Interviewer: The target is the UBX domain of putative plant UBX domain-containing protein 14 from Arabidopsis thaliana.

Target sequence: DRSVVCSICVRFPDGRRKQRKFLKSEPIQLLWSFCYSHMEESEKKEFKLVQAIPGASKTLDYGAKATFDQSGIANSMISVT

Starting nanobody, numbered sequentially along its chain: EVQLVESGGGLVKPGGSLRLSCAASGFTSYIIVMAWFRQAPGKEREFVSAINRGGSTNYARSVKGRFTISRDNAKNSLYLQMNSLRAEDTAVYYCAADLRPFLKPPEEKVLYWGQGTLVTVSS

The two are predicted to dock like this:
């Protein structure tokens, strides 16, 4: 249901795109866990998640105490850099 | 949100053993790495040991061979079996958890901390 679920599409540096649904009430840190699950062990290093907005960009803060809803990133494209 | 509660600390003589436990609650299914840190009086908090969901472990050199970390993924619990205890092991021991897969997370990048349990090794 759209009222409780959102979708996030993630683009990796190699061009792969992966999409997953999350509960809007879940902590945004799950996005990092999702990204790591698609990496080989040798690739697992720190990275930034960036939301691309026309004319701007927003780097997500791993330490932020926010849900997907509170962060405003529901139904958006996020780039791994 | 994840909450971590440590238990099992106490007073023990040198050469003795103690088993620490940490119970996790909240969004625990997403925890990838759990770890123990410790802070002795007047010292900075230091890494002790970590374990990931797959059972891979890392130990600080000062505890390797004497301490054993384990976790029960079904119970969302972390354990530290401490054997051959020495005076320098005296510290507050903190349970830590993170959603990233690093087996030696830098202290400043740990996402969740418990409140700590005191271990005193003394004659």
């Amino acid at each position: 249901d759209r009222s409780v679920v959102c979708s996030i599409c993630v683009r990796f540096p190699d061009g792969r795109r992966k999409q997953r649904k999350f509960l809007k009430s879940e902590p945004i840190q799950l996005l990092w866990s999702f990204c790591y699950s698609h990496m080989e062990e040798s690739e697992k290093k720190e990275f930034k998640l960036v939301q691309a907005i026309p004319g701007a960009s927003k780097t997500l803060d791993y330490g932020a105490k926010a849900t997907f809803d509170q962060s405003g990133i529901a139904n958006s494209m996020i780039s791994v850099t | 949100e994840v909450q971590l509660v440590e238990s099992g600390g106490g007073l023990v003589k040198p050469g003795g053993s103690l088993r620490l436990s940490c119970a996790a609650s909240g969004f625990t299914s997403y925890i990838i790495v759990m770890a123990w840190f410790r802070q002795a009086p007047g010292k900075e908090r230091e890494f002790v040991s970590a374990i990931n969901r797959g059972g891979s472990t890392n130990y600080a050199r000062s505890v390797k061979g004497r301490f054993t970390i384990s976790r029960d993924n079904a119970k969302n619990s972390l354990y530290l079996q401490m054997n051959s205890l020495r005076a320098e092991d005296t510290a507050v021991y903190y349970c830590a958890a993170d959603l990233r897969p690093f087996l030696k997370p830098p202290e400043e990048k740990v996402l969740y901390w418990g409140q700590g349990t005191l271990v005193t090794v003394s004659s």

Designer: All the structures and binding outcomes here are computed predictions rather than measurements.

Interviewer: The first trial is N52R, in the binder's CDR2. What happens?

Designer: Predicted binding is about the same. N52 has no consistent contact with the target, whereas the longer, positively charged arginine forms a salt bridge with target E41. That pairing brings no clear benefit by itself, so the starting design remains the parent, the best design so far.

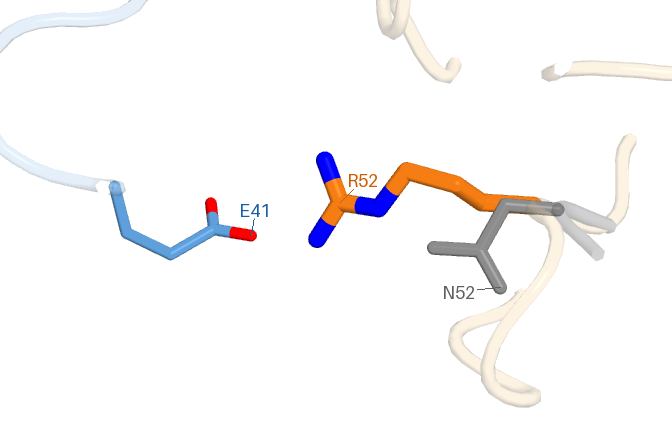
N52R beside target E41, with the old side chain in gray, the new one in orange and the target in blue. Here and below, any dashes link polar atoms that lie close in one sampled model; a bond that most other predictions lack is treated as absent in the text.

Interviewer: What about R100W, in CDR3?

Designer: Predicted binding is weaker. Binder R100 lies against target Y36 and Y62 and forms a salt bridge with target E46. Tryptophan replaces a flexible, charged chain with rigid, neutral rings that may fit less well, and the variant cannot be placed reliably on the target. The parent stays.

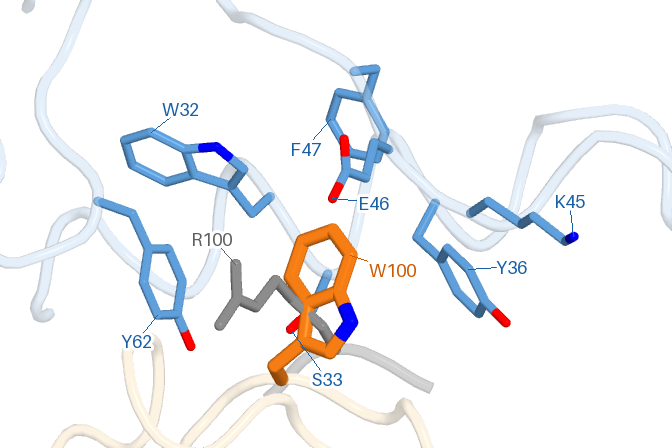
R100W among target residues including Y36, E46 and Y62.

Interviewer: And N52R/K104R/E107A, which combines the CDR2 mutation with two in CDR3?

Designer: Predicted binding is stronger, and this becomes the parent. Binder R52 again pairs with target E41, while positions 104 and 107 make no consistent target contact before or after. Since N52R alone changes little, the other mutations presumably contribute, by themselves or together with it, but the contacts don't show how.

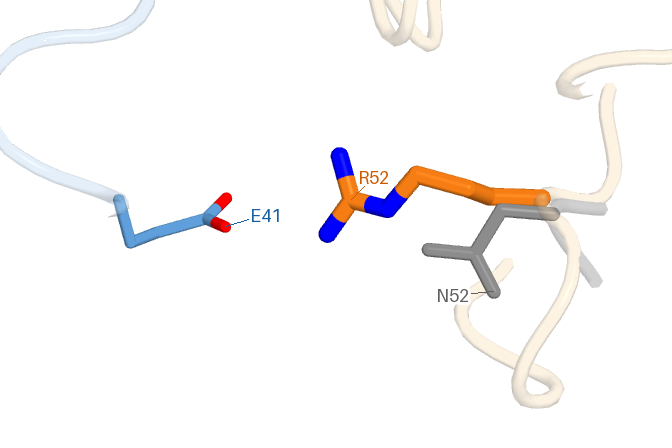
The N52R mutation next to target E41.

Interviewer: How does Y30I, in CDR1, compare with that parent?

Designer: It gives much weaker predicted binding and is dropped. Binder Y30 hydrogen-bonds to target E26 and rests against target L30. Isoleucine is hydrophobic but has neither the hydroxyl nor the ring's reach, which may be why no dependable binding arrangement emerges.

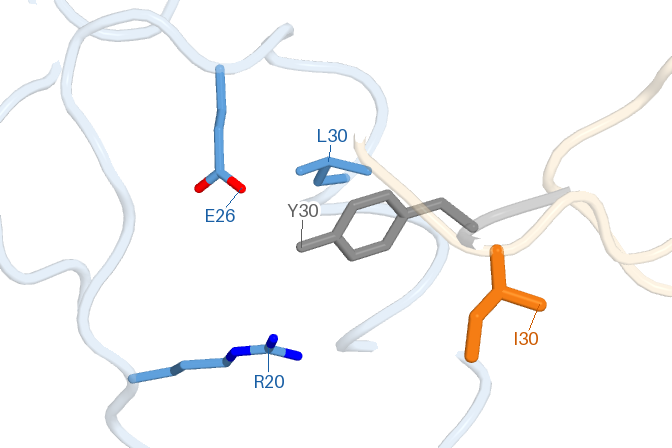
Y30I laid onto the parent's pose, with target R20, E26 and L30.

Interviewer: What does I32E/R100F/F102P do across CDR1 and CDR3?

Designer: Predicted binding is much weaker, so the parent stays. In that parent, binder I32 grazes target S33, and binder R100 sits against target Y36 and Y62, now without its salt bridge. Binder F102 covers target Y36, K45 and E46. The variant adds an acid, removes a positive charge and constrains the loop with proline. Its placement is uncertain, and no single mutation can be blamed.

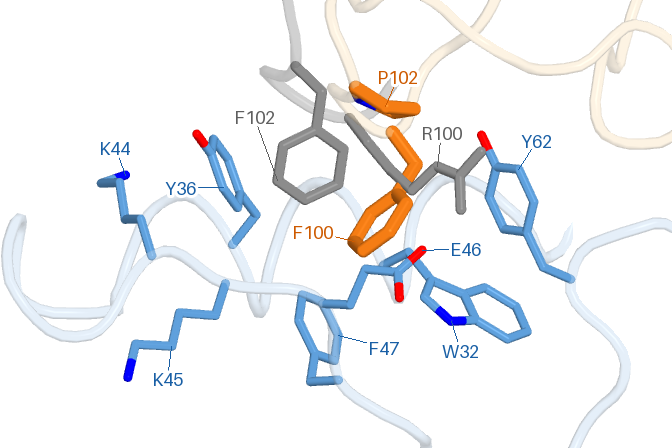
R100F and F102P with target residues including Y36, K45, E46 and Y62.

Interviewer: How does R100I fare alone?

Designer: Binding is predicted to be weaker, and arginine stays. The short, branched isoleucine may be unable to lie along target Y36 and Y62 as arginine does, though the modelled complex is too uncertain to show its contacts.

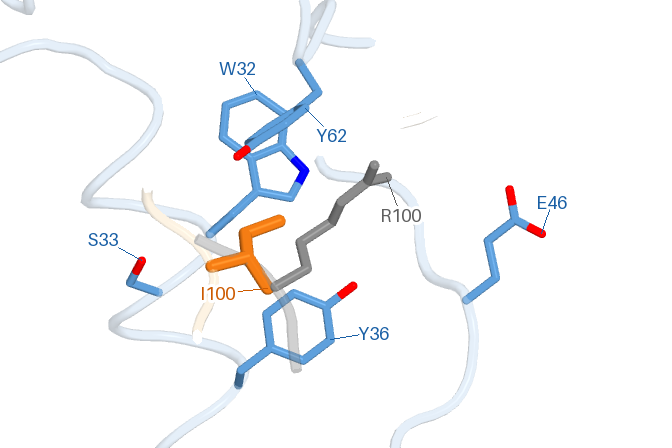
R100I with target W32, S33, Y36, E46 and Y62.

Interviewer: And R100Y?

Designer: This time predicted binding is much weaker, and the parent is kept. A tyrosine might seem a natural partner for target Y36 and Y62, which the arginine touches, but the variant has no convincing placement. As with tryptophan, having aromatic neighbours evidently doesn't make a ring a good substitute.

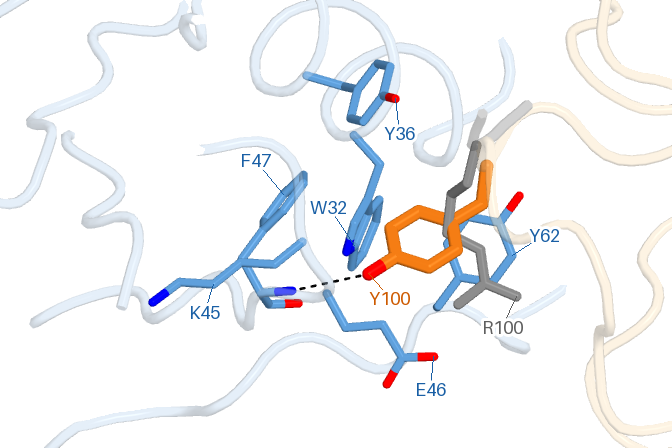
R100Y near target residues including W32, Y36, F47 and Y62.

Interviewer: What comes of L99S/P101Q/K109R, all in CDR3?

Designer: Much weaker predicted binding, so none is kept. Binder L99 touches target Q29, and its backbone hydrogen-bonds to target Y62. Binder P101 meets target Y36 and K44, and binder K109 forms a salt bridge with target E46. The variant preserves that positive charge but gives up leucine's bulk and proline's rigidity. Either could matter, but with three mutations and no reliable structure, the cause stays open.

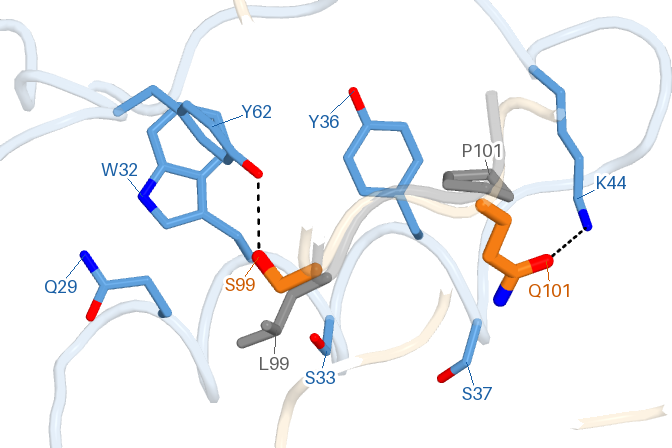
L99S and P101Q with target residues including Q29, Y36, K44 and Y62.

Interviewer: What about D98Y, in the same loop?

Designer: Predicted binding becomes much weaker, and D98 stays. This binder aspartate both touches and hydrogen-bonds to target Y62. Its small carboxylate is a good hydrogen-bond acceptor, and a bulky tyrosine probably cannot reproduce that geometry. Where the variant would sit is unclear.

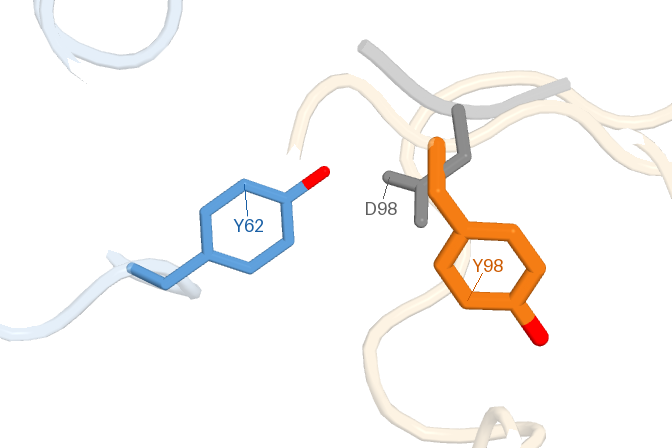
D98Y beside target Y62.

Interviewer: How does I32P/L99N/L111V turn out?

Designer: Predicted binding is weaker, although each new residue adds contacts. Binder P32 sits more fully against target S33. Binder N99 retains leucine's contacts and adds hydrogen bonds to S33, while binder V111 touches target G63 and K65 as well as Q29 and Y62. Binder Y112 also picks up target P27 and Q29.

However, binder Y30 loses target E26 and L30, and binder K109 no longer lies against target E46. Those losses may outweigh the gains. The parent stays.

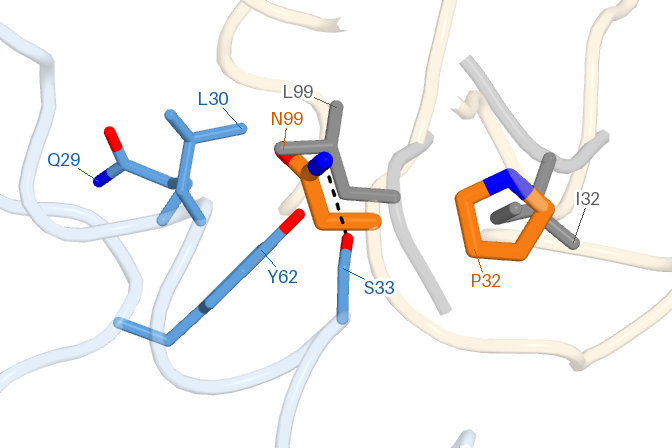
L99N and I32P with target Q29, L30, S33 and Y62.

Interviewer: And R52H/L99Y/R100I?

Designer: The combination has weaker predicted binding and is set aside. Histidine at binder position 52 loses the salt bridge to target E41. Binder Y99 lies against target P27, Q29 and L30 but lacks the backbone hydrogen bond to Y62. Binder I100 keeps target Y62 and trades Y36 for W32. Binder F102 and K109 also lose their packing against target E46. R100I is unfavorable alone, but the shares of the other two are unknown.

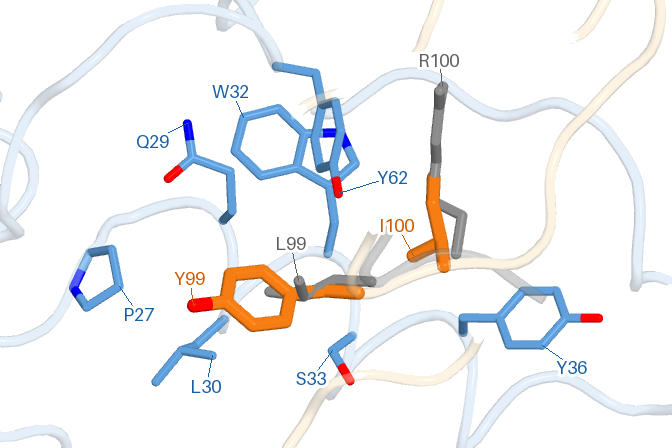
L99Y and R100I with target residues including P27, Q29, L30, W32 and Y62.

Interviewer: What happens with I32L, in CDR1?

Designer: Predicted binding is much stronger, making this the new parent. Where isoleucine only brushes target S33, leucine settles against both S33 and Y36. The two are the same size, but leucine branches farther from the backbone, which seems to suit this helical surface.

The neighbours adjust too. Binder F27 gains target L30, and binder Y30 moves its hydrogen bond from target E26 to R20 and adds a backbone hydrogen bond to S33. Binder K109 loses its contact and salt bridge with target E46, so that pairing appears dispensable.

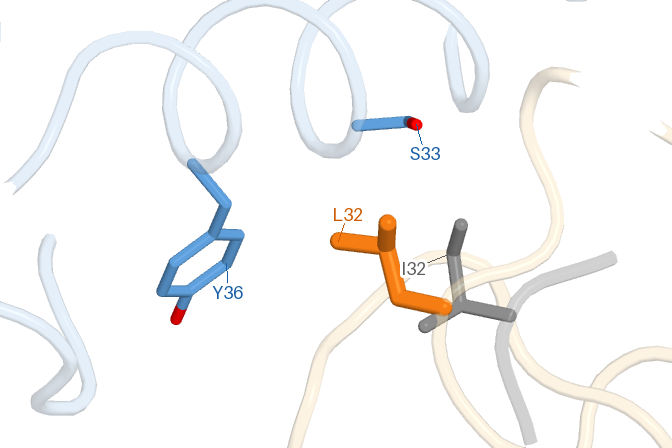
I32L with target S33 and Y36.

Interviewer: And F27H, also in CDR1?

Designer: It makes predicted binding stronger and is carried forward. Binder F27 lies against target E26, P27 and L30. Histidine gives up P27, keeps L30 and hydrogen-bonds to E26, while binder Y30 gains packing against target R20. A ring with polar nitrogens plausibly suits a spot where an acid adjoins a leucine.

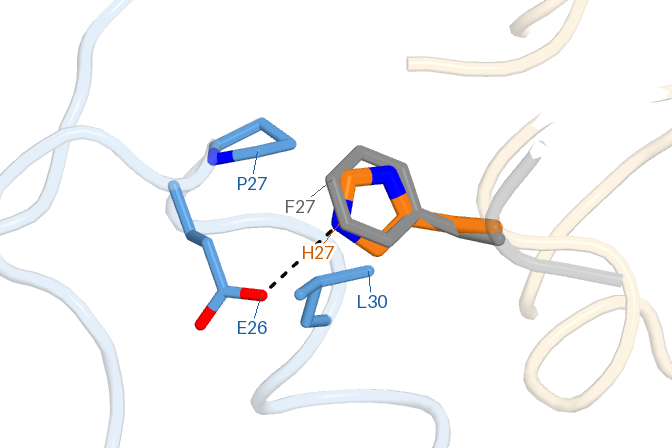
F27H with target E26, P27 and L30.

Interviewer: What does R100M do to this parent?

Designer: Predicted binding is much weaker, so arginine is retained. Binder R100 now touches target W32, Y36 and Y62, and methionine keeps these while adding S33 and F47. But the binder shifts: its H27 loses target E26 and L30, and its Y30 loses the hydrogen bond to target R20. New contacts from binder Y30 to target E26 and P27, and from binder Y112 to target K65, apparently don't compensate. More local packing can come with a poorer fit elsewhere.

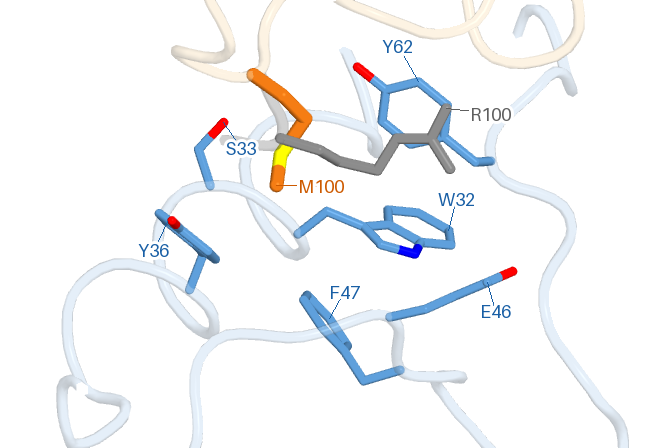
R100M among target W32, S33, Y36, E46, F47 and Y62.

Interviewer: How about L99I/P101W/F102Q, in CDR3?

Designer: That trial gives much weaker predicted binding, and the parent stands. Binder L99 now fits against target Q29, L30 and Y62, while binder P101 and F102 together cover target Y36 and the loop from K44 to E46. Altered branching, a bulky replacement for proline and the loss of the phenyl ring could each disturb that fit. There is no trustworthy structure to suggest which.

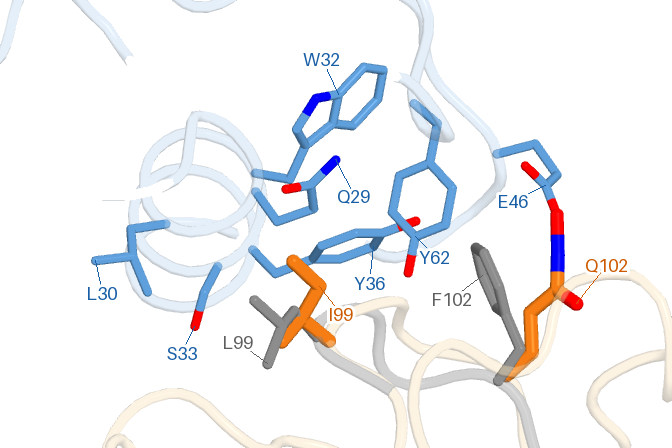
L99I and F102Q with target residues including Q29, L30, Y36, E46 and Y62.

Interviewer: And F102R by itself?

Designer: Binding is predicted to be much weaker, so F102 stays. Its ring lies against target Y36, K45 and E46. Arginine could in principle pair with E46, but the variant finds no well-defined position. The patch may need a flat hydrophobic face, and target K44 and K45 may repel another positive charge.

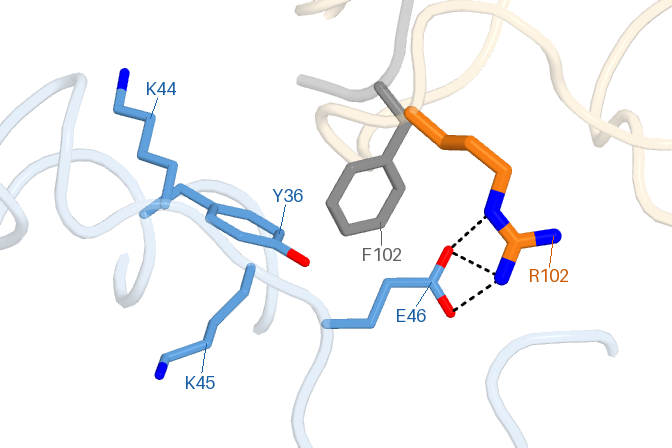
F102R with target Y36, K44, K45 and E46.

Interviewer: Which design ranks best overall?

Designer: The one carrying F27H/I32L/N52R/K104R/E107A. Its predicted binding is much stronger than the starting design's, and its interface is modelled with confidence.

Its sequence: EVQLVESGGGLVKPGGSLRLSCAASGHTSYILVMAWFRQAPGKEREFVSAIRRGGSTNYARSVKGRFTISRDNAKNSLYLQMNSLRAEDTAVYYCAADLRPFLRPPAEKVLYWGQGTLVTVSS

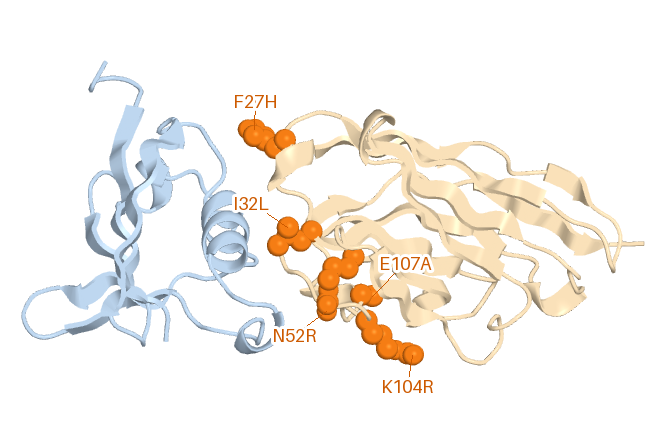
The whole final complex, with the target pale blue, the binder pale orange and side chains that differ from the start as orange spheres.

Interviewer: So what does this target want from a binder?

Designer: In CDR1, the predictions favor histidine at 27 for target E26 and L30, tyrosine at 30 for target R20, L30 and S33, and leucine at 32 against target S33 and Y36.

In CDR3, they favor keeping the stretch that covers target Y36 and Y62: a small hydrogen-bond acceptor, aspartate, at 98, arginine at 100 and phenylalanine's ring at 102. Every replacement at 100 fares worse, even when the parent lacks the salt bridge to target E46, so arginine's combination of length, flexibility and charge may be what counts. Binder L99, P101 and L111 supply nonpolar packing, though they are only changed in combinations. Binder R52 pairs with target E41, but a gain appears only alongside K104R/E107A.

The predictions argue against aromatic or aliphatic replacements at binder position 100, isoleucine at 30, tyrosine at 98 and arginine at 102. They also disfavor extra local contacts that come at the cost of CDR1's hydrogen bonds.